Engineer: What are we starting from?

The target, bacterial Cys-tRNA(Pro)/Cys-tRNA(Cys) deacylase: MPPKKTNAARLLDELGIGYELHEAPYDEADLSATAMARSLGVPVEEVFKTLVVRGDKTGVLEVCVPGAAELNLKELAAVSGNKHVEMVPLKEVQPLTGYIRGGCSPLAGKKHYPVFVDESAILHERIYVSAGHRGVQLRLAPDDLLRAVEGTYAAIARY

The starting design, a 65-residue minibinder: MSEEEEEEKLRRAAERLLKYYEERGNPRRAELVRRVIDEGIFDEDDELEEDVGPLVDFFRRVRRR

The two are predicted to dock like this:
Amino acid sequence: MPPKKTNAARLLDELGIGYELHEAPYDEADLSATAMARSLGVPVEEVFKTLVVRGDKTGVLEVCVPGAAELNLKELAAVSGNKHVEMVPLKEVQPLTGYIRGGCSPLAGKKHYPVFVDESAILHERIYVSAGHRGVQLRLAPDDLLRAVEGTYAAIARY
Amino acid sequence: MSEEEEEEKLRRAAERLLKYYEERGNPRRAELVRRVIDEGIFDEDDELEEDVGPLVDFFRRVRRR
């Protein structure tokens, strides 16, 4: 049912940040950002996946990287002030963030964590991030996302 | 869209990123971005930090022209 207002979208409304809300079909067998880009009919480079990691000094961090990219754990550790970071097991994502697999948003989670966004986001006027529900994406300016999450750009994606 | 328009958009994006890193106190990354903008230098030597983005790849392509 479009438009579907989510907690992430409500946060953007409260902040006065412009966005578009897009809903597209999804397959529970393939919840990847690449599949979501295909379903939306948009370049995969514009779709950013949100990953949850744990740093040995900071605790939990969230990171946004292009859907086809991998997270560069070494670079994330360096820019976040950790010696080591590791992906949080999938089963821990919902308890930590309140979001389910395939619907993890960098916005309006259960708790605020430090957020890093891959610098390649700046190449686009708008990017897509999860709105917090499977098949629902927010489209907004990367600088606006960074402001909303009080985040940091960094070179943390690798292909 | 022309290649020239694409290059101009990427240059403006790089300049915004440079300003961001300068303002946020990341001088190592700021210097790298600045050199790519000004000189188109982004060598693939061992001296170069990990290259993880289309921004770097774009400036390498432009430099080869």

Analyst: The binder's first helix lays Ala13, Arg16, Leu17, Tyr20 and Tyr21 against target Glu119, Ile122, Leu123 and Tyr153. From its fourth helix, Pro54 and Leu55 also meet Leu123. All structures and binding changes here are computed, not measured. Residues numbered above 65 are the target's; the rest are the binder's unless specified.

Engineer: Take Leu17 to Met and Pro54 to Ser. Leu17 touches Glu119 and Ile122, and Pro54 touches Leu123.

Analyst: Predicted binding is about the same, so the start remains the parent sequence. The pose shifts and Ser54 loses contact, but Met17 keeps leucine's partners, plausibly because it is similarly hydrophobic.

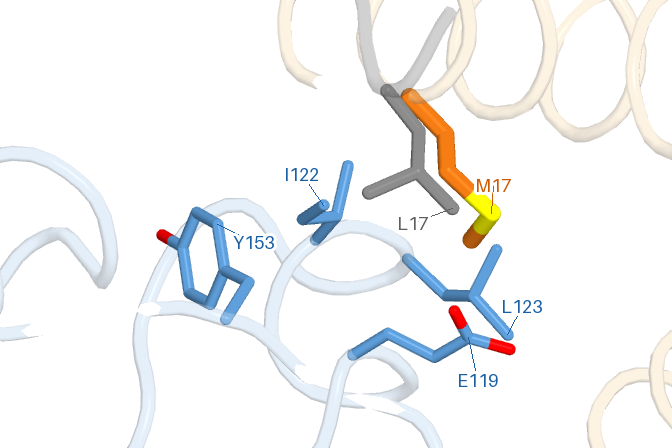
Leu17 to Met near Glu119 and Ile122, with the old side chain gray, the new orange and target residues blue. In every panel, a dashed line is a polar contact in that particular model; the description keeps to bonds found in a majority of the models.

Engineer: What about Leu17 to Tyr, with Val52 to Phe at a loop position lacking steady contact?

Analyst: The calculation disfavors it. No reliable pose emerges, so crowding by the larger rings is only a guess.

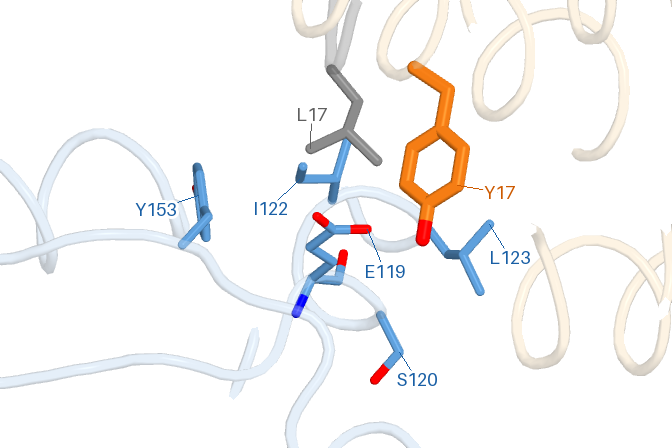
Leu17 to Tyr near Glu119, Ile122 and Leu123.

Engineer: And Arg24 to Lys with Gly53 to Pro? Arg24 grazes Gly151, while Gly53 has no lasting partner.

Analyst: This design is predicted to bind far better and becomes the parent sequence. In a shifted pose, Lys24 brushes Tyr153, Pro53 rests on Tyr159, and Tyr20 gains a hydrogen bond to Glu119. Proline may stiffen the fourth helix's start while offering a nonpolar surface, though neither substitution is isolated.

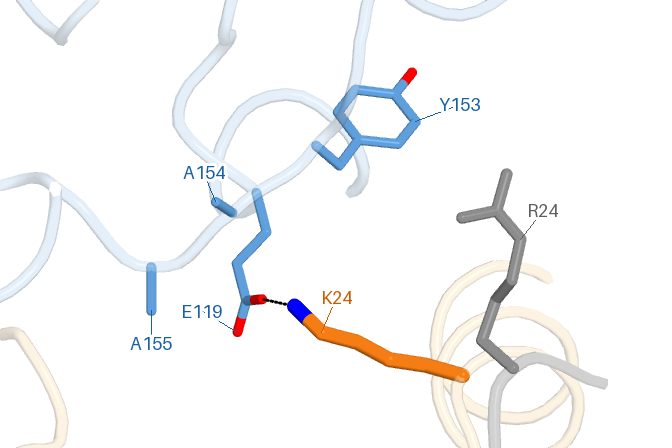
Arg24 to Lys near Glu119 and Tyr153, with the old binder laid onto the new pose.

Engineer: Next come Arg16 to His and Phe58 to Leu. Arg16 hydrogen-bonds to the Ile122 backbone, and Phe58 lies against Leu123.

Analyst: They are predicted to impair binding greatly. The binder sits differently, with His16 touching Ile122 and bonding to Asp143, and Leu58 meeting Ser120 and Leu123. Histidine may be too short to keep the backbone bond.

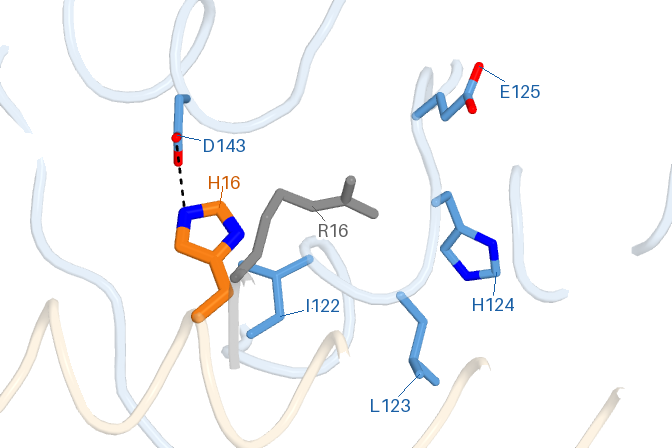
Arg16 to His near Ile122 and Asp143.

Engineer: Suppose Arg16 to Leu comes with Val52 to His, where valine now touches Tyr159?

Analyst: That is far inferior by the score, with no dependable pose. Leucine's side chain cannot donate hydrogen bonds, which may contribute.

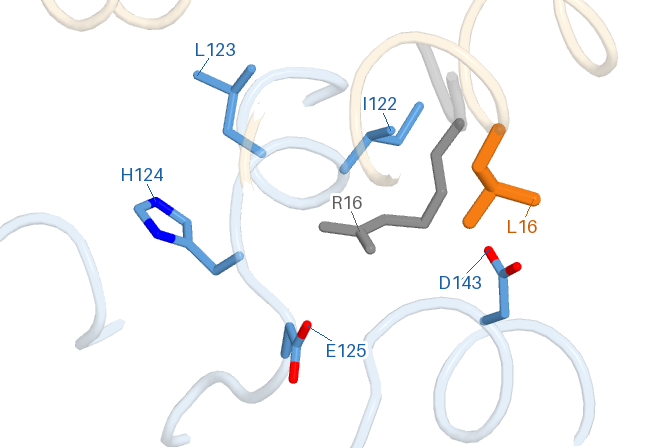
Arg16 to Leu near Ile122 and Leu123, laid onto the earlier design's pose.

Engineer: How about Leu17 to Glu and Leu55 to Asp? Those leucines contact Ile122 and Leu123, respectively.

Analyst: The pair is predicted to destabilize the complex severely, and the binder's placement is uncertain. Burying carboxylates against hydrophobic side chains is probably costly.

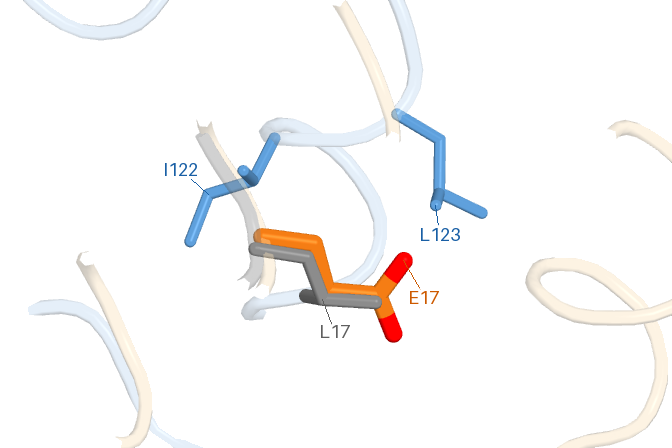
Leu17 to Glu near Ile122 and Leu123, laid onto the earlier design's pose.

Engineer: Consider Arg16 to Lys and Tyr21 to Lys. These positions hydrogen-bond to the Ile122 backbone and to Glu119, respectively.

Analyst: The calculation strongly disfavors them and finds no convincing pose. Lysine keeps arginine's charge, so the guanidinium's shape may matter, or the missing tyrosine may be responsible.

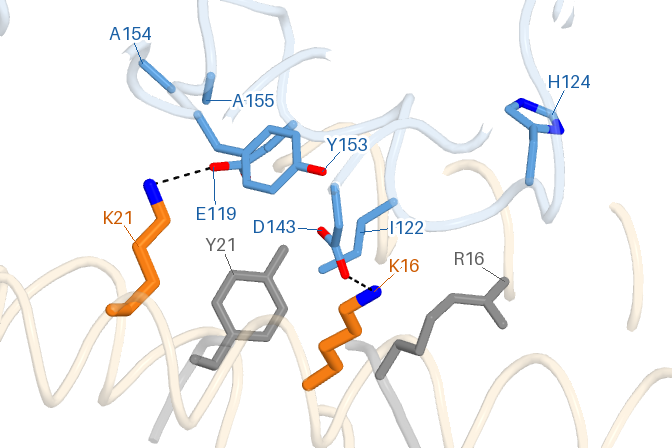
Arg16 to Lys and Tyr21 to Lys near Glu119 and Ile122.

Engineer: What of Leu17 to Met, beside Ile122, together with Leu55 to Ala, beside Leu123?

Analyst: The score is essentially level, and the parent sequence stays. Met17 covers Ile122 and Leu123, while Ala55 meets Ser120. Phe58 gains contacts as positions 52 and 53 lose Tyr159, so the changes may cancel.

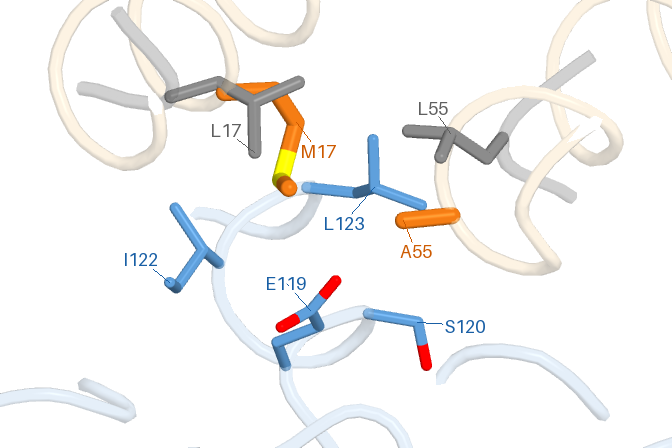
Leu17 to Met and Leu55 to Ala near Ser120, Ile122 and Leu123.

Engineer: Neither Glu23 nor Asp51 steadily touches the target. What happens with Glu23 to Arg and Asp51 to Met?

Analyst: They are predicted to improve binding and are carried forward. Neither new residue makes steady contact, though Arg16 gains a salt bridge with Glu125 and Asp57 reaches Tyr159. Shedding negative charge may suit this acidic site, but the direct contacts don't explain the gain.

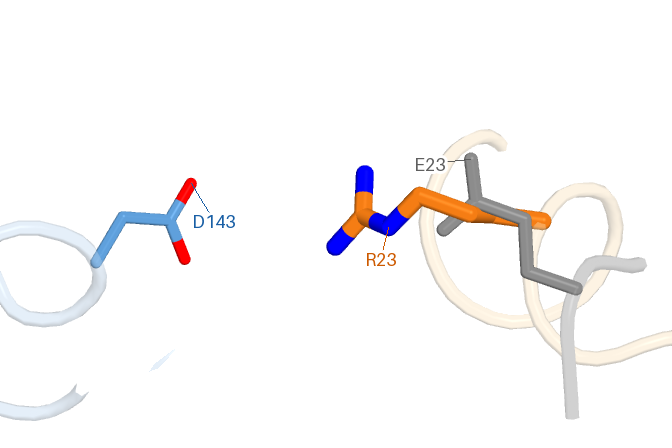
Glu23 to Arg, shown with Asp143.

Engineer: Then Ala13 to Ser and Pro54 to Leu? Ala13 sits on Leu123, and Pro54 now on Ser120 and Tyr159.

Analyst: Predicted binding hardly moves, so neither is kept. Ser13 adds a hydrogen bond to the Leu123 backbone, and Leu54 touches Glu119, Ser120 and Leu123. Losing the Arg16 salt bridge and Tyr21 hydrogen bond may offset that.

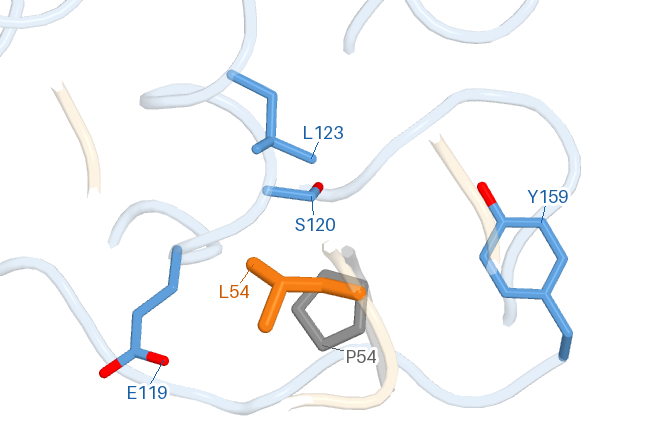
Pro54 to Leu near Glu119, Ser120, Leu123 and Tyr159.

Engineer: And Pro54 to Glu with Leu17 to Val, where leucine now spans Ile122 and Leu123?

Analyst: This design is predicted to bind much worse. The pose shifts, both new residues touch only Leu123, and Arg16 loses its bond to Ile122. Valine may lack reach, and glutamate probably suits that hydrophobic neighbor poorly.

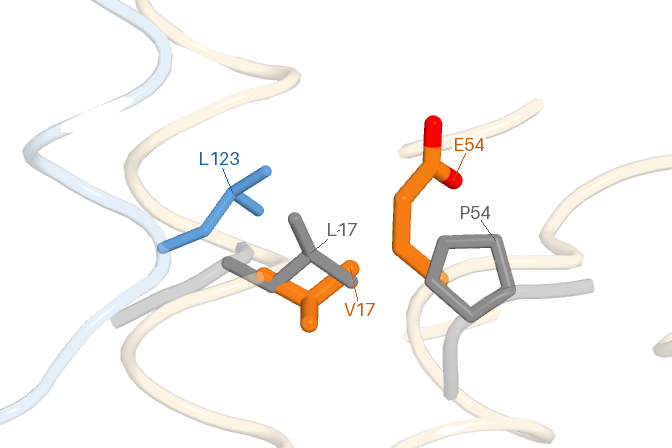
Pro54 to Glu and Leu17 to Val near Leu123, with the old binder laid onto the new pose.

Engineer: Take Arg16 to Ile and Arg65 to His. Arg16 now bonds to the Ile122 and Leu123 backbone and pairs with Glu125; Arg65 pairs with target Glu45.

Analyst: By the score it is far inferior, and no trustworthy pose appears. Isoleucine cannot supply those polar bonds, and mostly neutral histidine is a poor salt-bridge partner, so either could contribute.

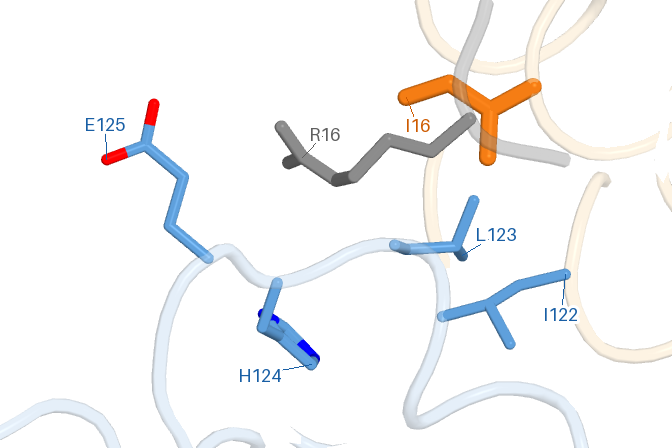
Arg16 to Ile near Ile122, Leu123 and Glu125.

Engineer: What about Arg29 to Lys and Asp57 to Ile? Arg29 currently has no steady partner, and Asp57 touches Tyr159.

Analyst: The calculation favors this design, making it the parent sequence. Lys29 forms a salt bridge with Glu119, and Ile57 packs against Tyr159 and target Glu45. The added charge pair and the removal of an acid near that glutamate could both help, despite salt bridges lost at Arg16 and Arg65.

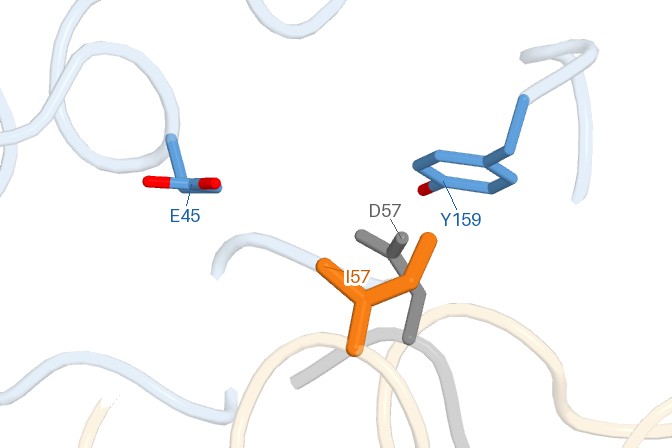
Asp57 to Ile near target Glu45 and Tyr159.

Engineer: Now Lys24 to Leu and Phe58 to His? Lys24 pairs with Glu119 here, and Phe58 covers Leu123 and His124.

Analyst: They are predicted to impair binding. Leu24 makes no lasting contact and His58 keeps only Leu123, suggesting that the charge pair, the larger nonpolar ring or both matter.

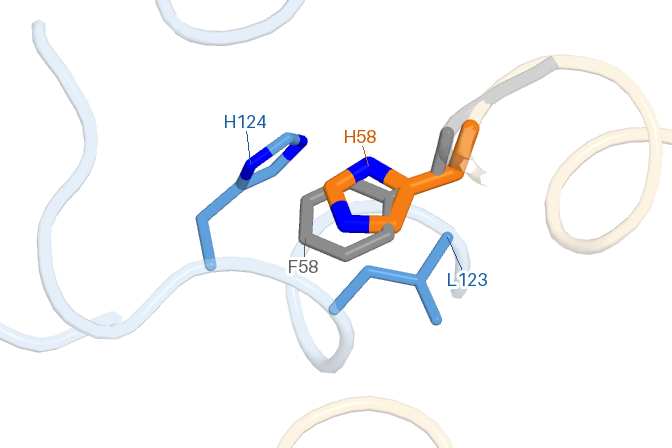
Phe58 to His near Leu123 and His124.

Engineer: How do Tyr21 to Glu and Ile57 to His fare? Tyr21 bonds to Glu119, while Ile57 touches Tyr159 and target Glu45.

Analyst: The complex is predicted to be greatly destabilized. Glu21 sits near Glu119, which likely repels it, and the Lys29 salt bridge disappears. His57 retains only Tyr159.

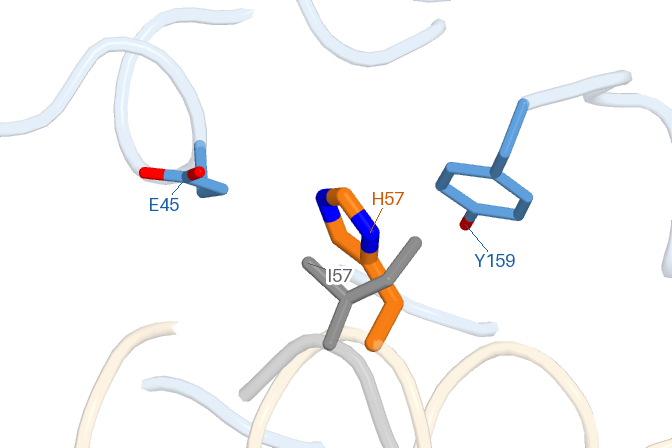
Ile57 to His near target Glu45 and Tyr159.

Engineer: And Ala13 to Leu with Tyr20 to Phe? Ala13 touches Leu123; Tyr20 packs against Ile122 and hydrogen-bonds to Glu119 and the Tyr153 backbone.

Analyst: Predicted binding is far worse. Phe20 keeps the packing but loses both hydrogen bonds, while Leu13 also reaches His124 and Arg16 loses its Leu123 bond. The missing hydroxyl is a likely cause, though bulk at position 13 may contribute.

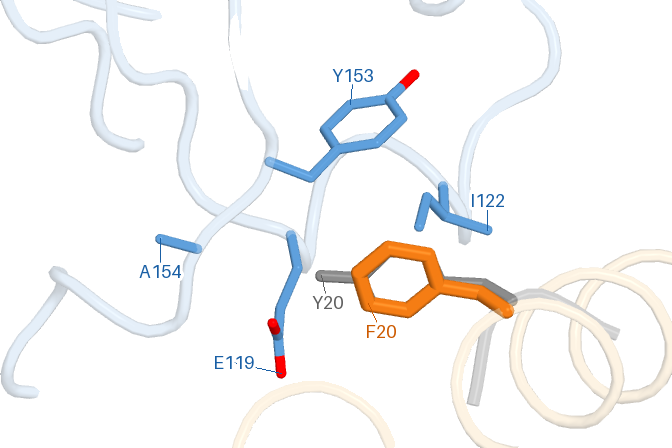
Tyr20 to Phe near Glu119, Ile122 and Tyr153.

Engineer: Which design comes out best overall?

Analyst: The one carrying Glu23 to Arg, Arg24 to Lys, Arg29 to Lys, Asp51 to Met, Gly53 to Pro and Asp57 to Ile. It is predicted to bind far better than the start, with a confidently modelled interface.

Its sequence: MSEEEEEEKLRRAAERLLKYYERKGNPRKAELVRRVIDEGIFDEDDELEEMVPPLVIFFRRVRRR

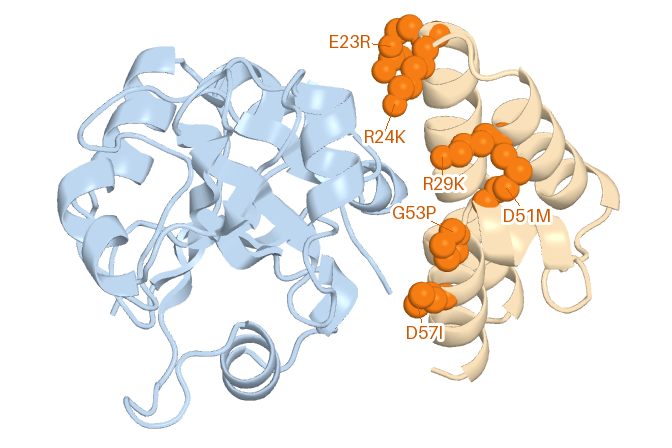
The final complex, with the target pale blue, the binder pale orange and side chains that differ from the start as orange spheres.

Engineer: So what does this target want from a binder?

Analyst: Substitutions came in pairs, so individual roles are inferred. The predictions favor arginine at 16 to bond with the Ile122 and Leu123 backbone, and tyrosines at 20 and 21 to bond with Glu119. Positive side chains complement the target's acids: Lys24 and Lys29 at Glu119, Arg12 at Glu125, and Arg61 at target Glu45.

Around Ile122 and Leu123, they favor a small residue at 13, leucine or methionine at 17, and phenylalanine at 58. Pro53, Pro54 and Ile57 give Tyr159 a nonpolar surface, although position 54 tolerates some variation. The calculations argue against replacing Arg16, dropping the Tyr20 hydroxyl, or placing acids beside Glu119 or against the hydrophobic patch.